User: Which surface of the target does this binder cover? The target is putative plastid-lipid-associated protein 11, chloroplastic, from Triticinae, possibly one domain of it, and the binder is a 94-residue minibinder.

Target: MASGNKVKVTVVPNQIARGLETQSAPSRLADIVSCIDALAASAPDADTVSDAAKLSGTWRLLWTTEQEQLFIVRNAPTFRTAAGDVLQVIDVPGGSLNNVITFPPSGAFVVNGSIEIQPPQRVNFRFTRAMLKGGNWEVPFPPFGKGWFDTVYLDDEIRVAKDIRGDYLVVERAPYSWNG

Starting binder: DDDDEEVRIDIELDVPGLDIDDDGDLVIEVPARIVIRRDDDDEVEVVEIELLVTERGGRIVGEFLPPPEVNALVIFAVRVVMELVEEIVRRLLQ

Co-folded model of the target and the binder:
Amino acid sequence: MASGNKVKVTVVPNQIARGLETQSAPSRLADIVSCIDALAASAPDADTVSDAAKLSGTWRLLWTTEQEQLFIVRNAPTFRTAAGDVLQVIDVPGGSLNNVITFPPSGAFVVNGSIEIQPPQRVNFRFTRAMLKGGNWEVPFPPFGKGWFDTVYLDDEIRVAKDIRGDYLVVERAPYSWNG
Amino acid sequence: DDDDEEVRIDIELDVPGLDIDDDGDLVIEVPARIVIRRDDDDEVEVVEIELLVTERGGRIVGEFLPPPEVNALVIFAVRVVMELVEEIVRRLLQ
Repeated sequence: MASGNKVKVTVVPNQIARGLETQSAPSRLADIVSCIDALAASAPDADTVSDAAKLSGTWRLLWTTEQEQLFIVRNAPTFRTAAGDVLQVIDVPGGSLNNVITFPPSGAFVVNGSIEIQPPQRVNFRFTRAMLKGGNWEVPFPPFGKGWFDTVYLDDEIRVAKDIRGDYLVVERAPYSWNG
Repeated sequence: DDDDEEVRIDIELDVPGLDIDDDGDLVIEVPARIVIRRDDDDEVEVVEIELLVTERGGRIVGEFLPPPEVNALVIFAVRVVMELVEEIVRRLLQ
């Protein structure tokens, strides 16, 4: 005699998140965009992508207008107790770009992609796989997106990019390496 | 900026089915219904899926059919579902 029981769970995902809420404050958007455009104009032909070691690394989000990455910021109240860092992991020798949202202590949403470097500033990309990972499980999601971004500024600590849609990205080199 | 709104996620996992695939691997089939509600009535999202769960090398792989939408609330709900599934599978393998 089988006694199958449904499992019902009601979850109210609200909690504390302060830093992510200021990311999309509209009163400062135009000022930040103007600063990035001025930065780009100061060296419009700089080769920012040919130094594979300098471009490669784990980059951590500071600021963006890009809608796919803003999905974390827009929904911060839903994720605020679980969300960690938003990362771009670039491996130029391996030809890969991975967008990562961490969920401490051990989870992540990972979007894998391939890249092609097009000097002086362009990286072409195509996302090929997406997955949500927990400690001992994973779930595939449909992959989405292809395009390019121009790296308008790069030093050892900061990368600034503008993409095909006119969106901006500011990242710092993370104090750790993502290897997952 | 008022954050008093609540989001409610109701998750219902139906009775699991067991099967063996063509390669001889155990597959656990879990029908699931996920209902996401915001306090304002304009944001109700219903996800009805079948979850195919396999275990390989000590790892659990959950394939949602249809594949889940890339949406913050859906991603959060999928995490909750898989934490429940991981616990169920862990107990079955004791």

Reply: Binder strand 1 pairs with the target strand around V7 to V11, and strand 5 with target N136 to E138. The binder's helix lies between them, against a largely hydrophobic surface including target F79, F103, L132, W137 and F141. All structures and outcomes here are computed by prediction, not measured in an assay.

User: What is the expected outcome of the replacement V78S? In the binder's helix, V78 packs against target L132, V139 and F141.

Reply: Probably improved binding, making this candidate the best design so far. Serine only grazes target L132 and F141, while binder E12 loses its salt bridge to target K6. These thinner contacts do not explain the gain.

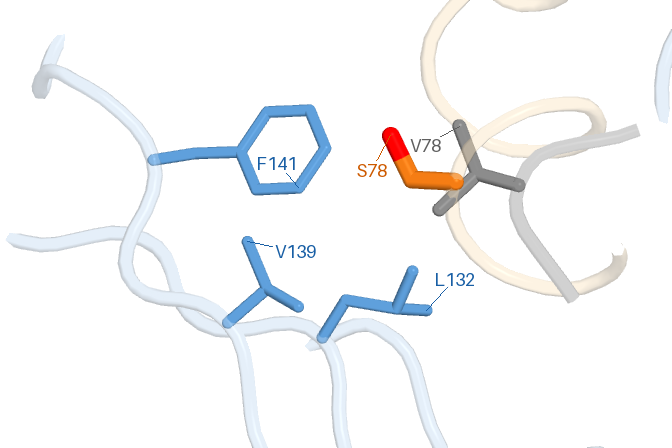
V78S beside target L132, V139 and F141, with the old side chain gray, the new one orange and target residues blue. Only one of the repeated predictions is pictured each time, with dashes for its possible hydrogen bonds; the text counts only contacts that most of the models share.

User: What happens with V15P, R59Q and L73I? Loop residue V15 hydrogen-bonds through its backbone to target N5. R59, on strand 5, contacts target G135 and N136 and forms a salt bridge with E138. Helical L73 brushes target F71.

Reply: Binding likely drops sharply. I73 packs against target F71, but P15 has no steady contact, and Q59 merely rests against target E138. Losing a backbone bond and a charge pair could both matter.

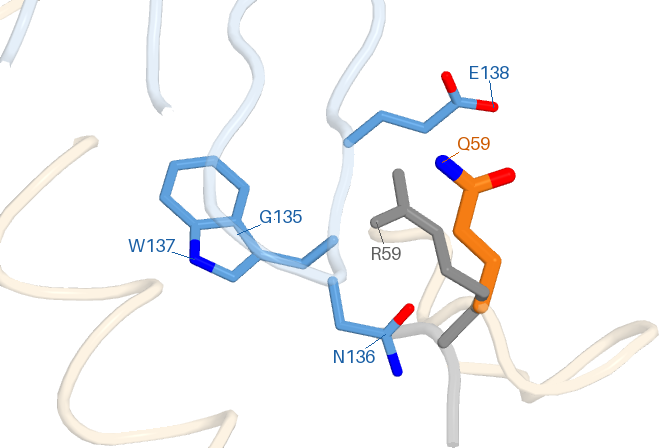
R59Q with target G135, N136, W137 and E138.

User: Does A72P improve on the best design so far? Helical A72 makes a backbone hydrogen bond to target E68 and packs against its F71 and I72.

Reply: No, predicted binding declines steeply, and no reliable pose emerges. The site may be too tight for more than alanine, and proline also lacks a backbone NH to donate.

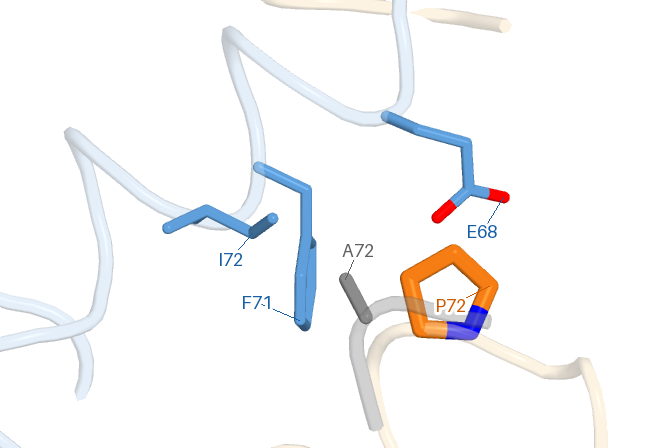
A72P laid onto the earlier pose, with target E68, F71 and I72.

User: Do we lose predicted affinity with I11F, V80D and E86Y? I11 pairs backbones with target V9. In the helix, V80 grazes target V9 and F79, while E86 hydrogen-bonds to the target's N136 backbone and rests on W137.

Reply: Yes, predicted affinity falls heavily, and the binder's placement is uncertain. Aspartate near hydrophobic residues could be costly, as could fitting two new aromatic rings.

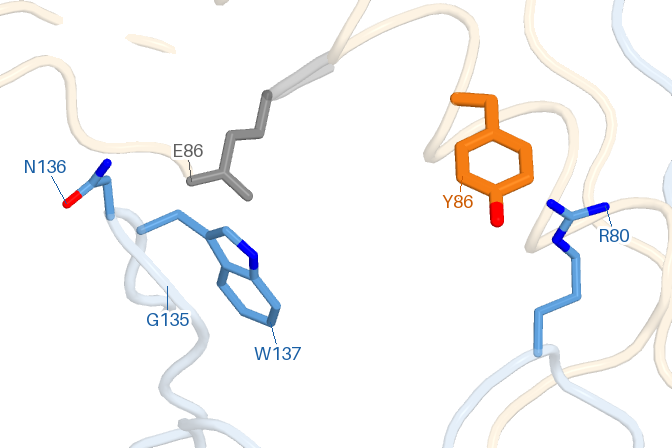
E86Y laid onto the earlier pose, with target R80, G135, N136 and W137.

User: What should we expect from E6A, F64L and S78A? E6, on strand 1, skims target V12. F64, on strand 5, packs against target V139 and F141, and S78 grazes target L132 and F141.

Reply: Probably much diminished binding, without a trustworthy pose. Leucine may cover the hydrophobic patch less well than phenylalanine, though that replacement is not isolated.

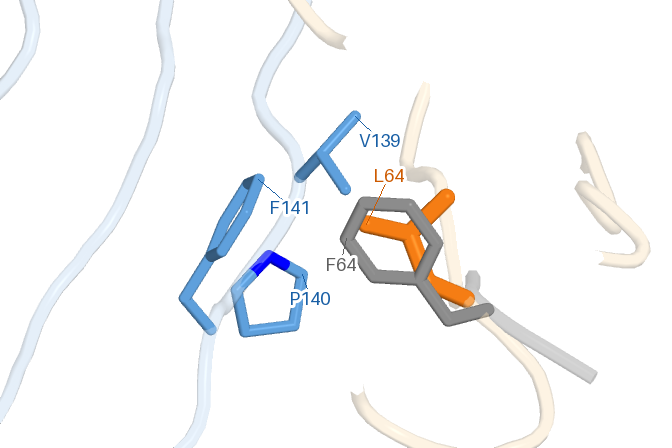
F64L with target V139, P140 and F141.

User: What happens with R59V, A72P and M82I? R59 pairs with target E138, A72 sits against target E68, F71 and I72, and helical M82 lies on target W137 and V139.

Reply: Binding likely goes far down, with no dependable pose. A72P does that alone, so this says little about the other two.

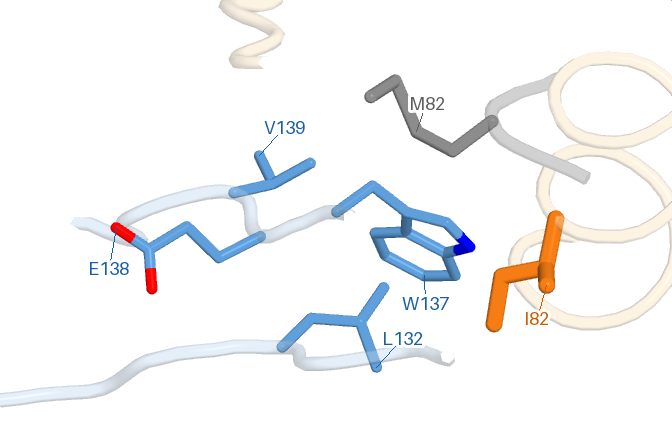
M82I laid onto the earlier pose, with target L132, W137, E138 and V139.

User: Do E12D, F64Y and E86K beat the best design so far? E12, on strand 1, now just brushes target V7 and K8. F64 covers target V139 and F141, and E86 contacts target N136 and W137.

Reply: No, predicted binding declines greatly, and the complex is uncertain. A hydroxyl on the hydrophobic patch or the charge reversal beside target W137 might be responsible.

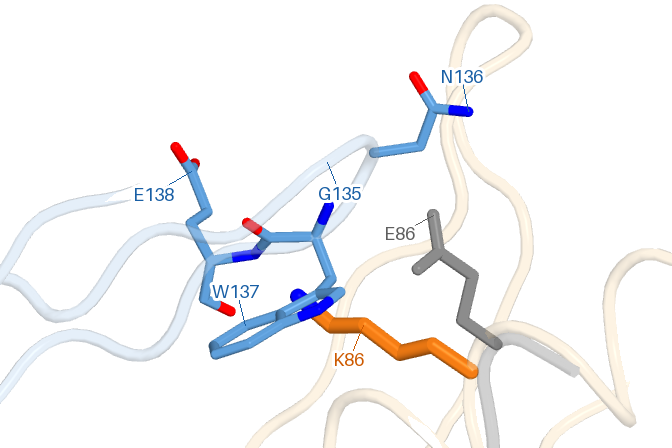
E86K laid onto the earlier pose, with target G135, N136, W137 and E138.

User: Are D1W, D10Y and R79W expected to cost affinity? Terminal D1 has no steady contact. D10, on strand 1, touches target K8 and hydrogen-bonds to T10. Helical R79 hydrogen-bonds to target T81 and packs against F103 and W137.

Reply: Yes, predicted affinity falls. W1 stays free, Y10 keeps only target K8, and W79 spreads over target F103, G107, L132, G134 and W137. Both hydrogen bonds disappear, as does binder E86's bond to target N136. The extra packing may not repay those losses.

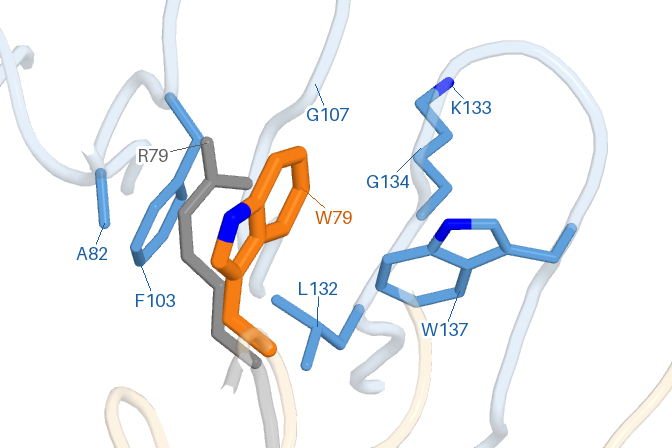
R79W with target A82, F103, G107, L132, K133, G134 and W137.

User: What is the expected outcome of D10Y, L13I and L73V? D10 contacts target K8 and T10, L13 pairs with and packs against target V7, and L73 brushes target F71.

Reply: Probably unchanged binding, so the best design so far stays. Y10 and I13 have no steady contacts, but V73 packs against target F71, and binder L51 and I75 gain target V139 and F103, respectively. Those gains may offset the loosened strand.

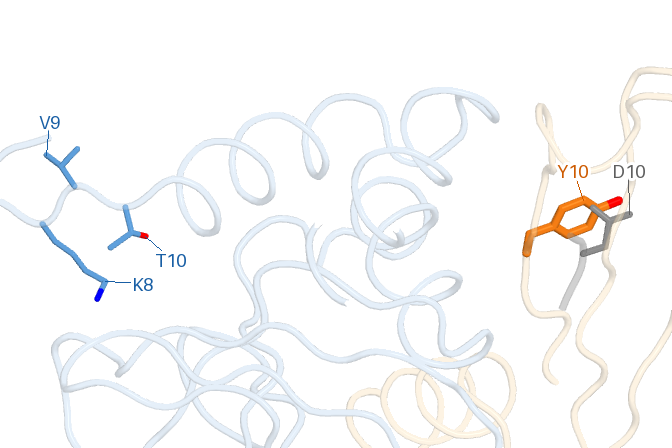
D10Y with target K8, V9 and T10.

User: What happens with D14Q? D14, on strand 1, lightly touches target N5 and K6.

Reply: Binding likely goes up, and D14Q joins V78S in the best design so far. Glutamine makes no steady contact, but binder L73 gains target F79 and binder I75 regains target L132, while binder F76 loses target F71. Any benefit seems indirect.

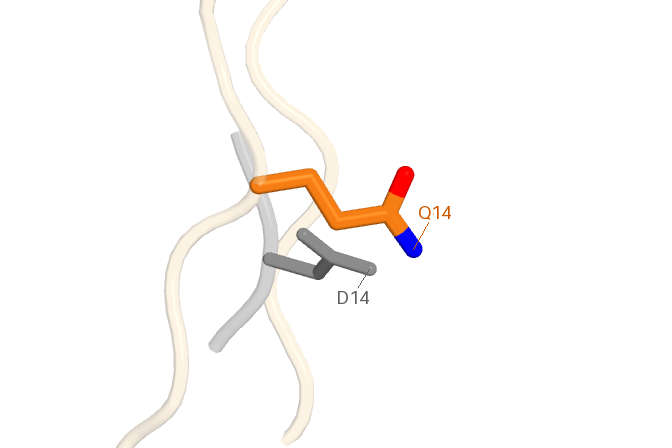
D14Q, with the old binder laid onto the new pose and no target residue close enough to draw.

User: Do D3S, G62I and A72L improve on that? Loop residue D3 has no steady contact, G62 on strand 5 pairs backbones with target E138, and A72 sits against target E68, F71 and I72.

Reply: No, predicted binding declines drastically, with no credible pose. Bulk replacing either small interface residue could push the partners apart.

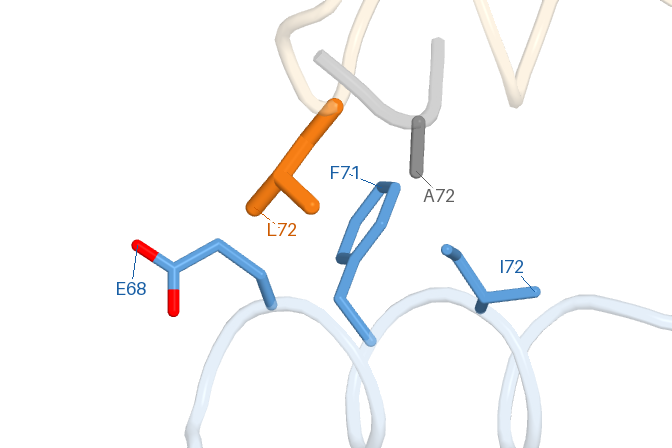
A72L with target E68, F71 and I72.

User: Do we lose predicted affinity with E5V? Loop residue E5 has no steady target contact.

Reply: Yes, predicted affinity falls. The pose shifts, and valine grazes target V7 and K8. Binder V61 and F76 gain packing, but binder I75 loses target L132 and binder R79 its bond to target T81. Why the binder moves is unclear.

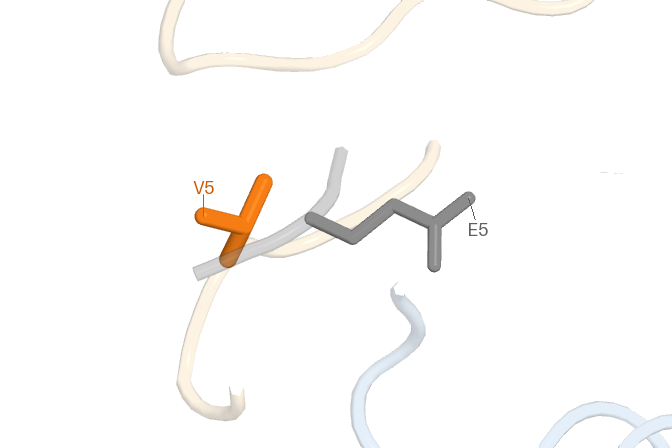
E5V, with the old binder laid onto the new pose and no target residue close enough to draw.

User: What should we expect from E5P, R59Q and I60F? E5 is free, and R59 pairs with target E138. I60, on strand 5, makes backbone bonds to target N136 and E138 and packs against W137.

Reply: Probably far weaker binding, with no convincing pose. The salt bridge cannot form, and phenylalanine may crowd target W137, but their effects cannot be separated from that of E5P.

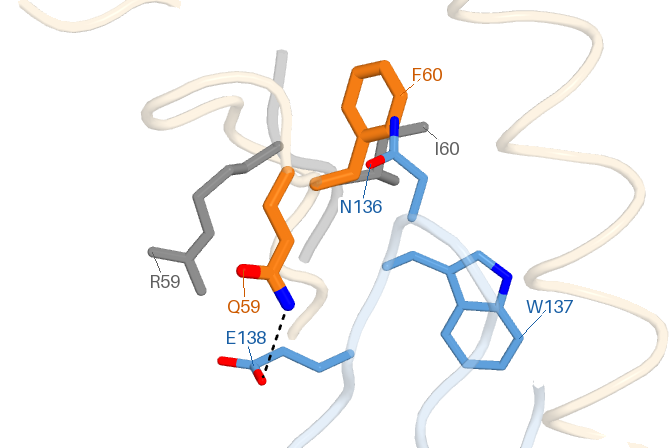
I60F and R59Q with target N136, W137 and E138.

User: What happens with V7E, I11L and F76L? On strand 1, V7 and I11 currently lack steady contacts. Helical F76 packs against target I72, N75, A76, F79 and F103.

Reply: Binding likely goes up, and all three enter the best design so far. E7 rests on target P13, L11 pairs with and packs against target V9, and L76 keeps the old neighbors while adding target F71. Binder I75 trades target L132 for I72, and binder V80 gains target F79. Restored strand pairing and a snugger helix could both contribute.

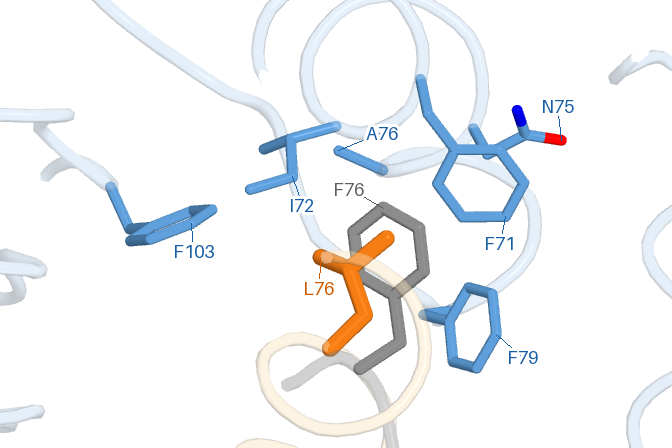
F76L, with the old binder laid onto the new pose, beside target F71, I72, N75, A76, F79 and F103.

User: Is a candidate with A72V, S78L and R79Q predicted to bind better than that? A72 contacts target E68, F71 and I72, and S78 grazes target L132 and F141. R79 hydrogen-bonds to target T81 and packs against it, F103 and W137.

Reply: No, predicted binding declines sharply. V72 loses target E68, L78 packs against target F141, and Q79 keeps only target F103. Glutamine may lack arginine's reach, while the two bulkier residues may unseat the helix.

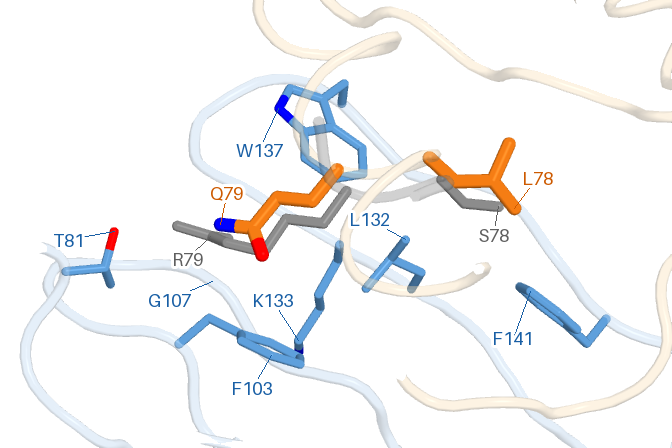
R79Q and S78L with target T81, F103, G107, L132, K133, W137 and F141.

User: Is A72V alone expected to cost affinity? A72 has that backbone bond to target E68 and packs against E68, F71 and I72.

Reply: Yes, predicted affinity falls steeply. Valine keeps the packing but loses the bond. Binder R79 gains a bond to target S106, yet binder I75 and L76 both lose target I72, and L76 also loses F71. Together with proline and leucine, this suggests little room beyond a methyl group.

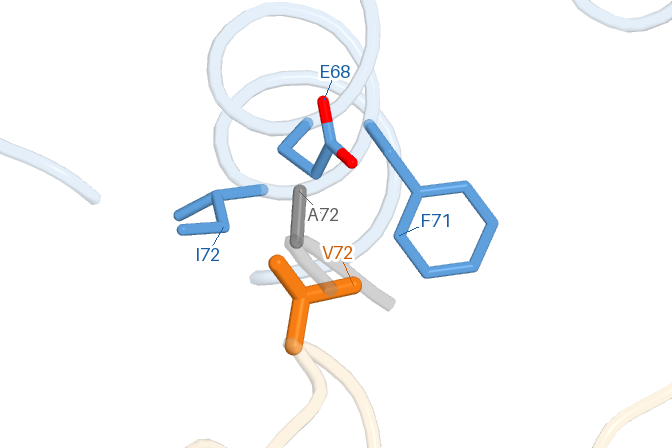
A72V with target E68, F71 and I72.

User: What is the expected outcome of L76F? L76 packs against target F71, I72, N75, A76, F79 and F103.

Reply: Probably much diminished binding. Phenylalanine keeps those neighbors and adds target T81, while binder I75 trades target I72 for F103. The ring may fit less well despite touching more. This reversal isolates position 76 and supports leucine in this background.

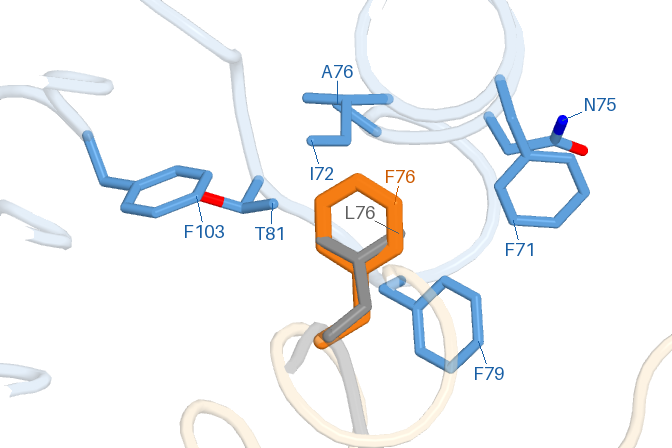
L76F with target F71, I72, N75, A76, F79, T81 and F103.

User: Which design is best overall?

Reply: The one carrying V7E, I11L, D14Q, F76L and V78S. It is predicted to bind far better than the start, with a confidently modelled interface.

Final binder: DDDDEEERIDLELQVPGLDIDDDGDLVIEVPARIVIRRDDDDEVEVVEIELLVTERGGRIVGEFLPPPEVNALVILASRVVMELVEEIVRRLLQ

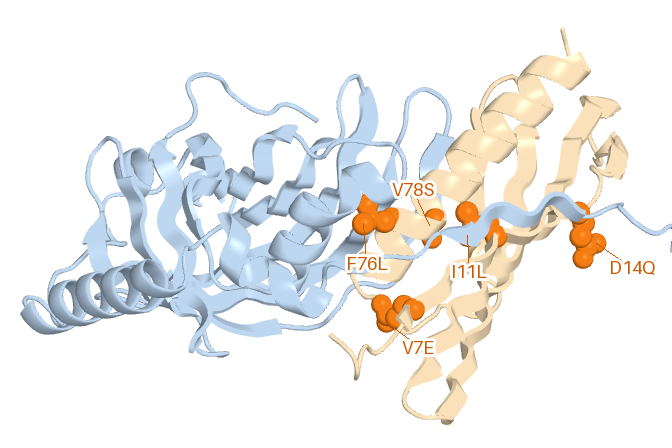
The final complex, with the target pale blue, the binder pale orange and side chains that differ from the start as orange spheres.

User: What does this target want from a binder?

Reply: The predictions favor a closely fitted helix between two paired strands. Binder I9, L11 and L13 pair with target V11, V9 and V7, while binder I60 and G62 pair with the target's N136 to E138 stretch.

In the helix, single replacements favor alanine at 72, leucine over phenylalanine at 76, and serine over valine at 78. Evidence elsewhere comes from contacts and combined replacements, so it is less certain. It favors hydrophobic F64, I75 and M82 against the target's patch around W137, V139 and F141, a positive R59 opposite target E138, and the long R79 reaching target T81 and W137.

The predictions argue against proline or added bulk at 72, against valine in place of loop residue E5, and against choosing a large side chain just because it touches more of the target.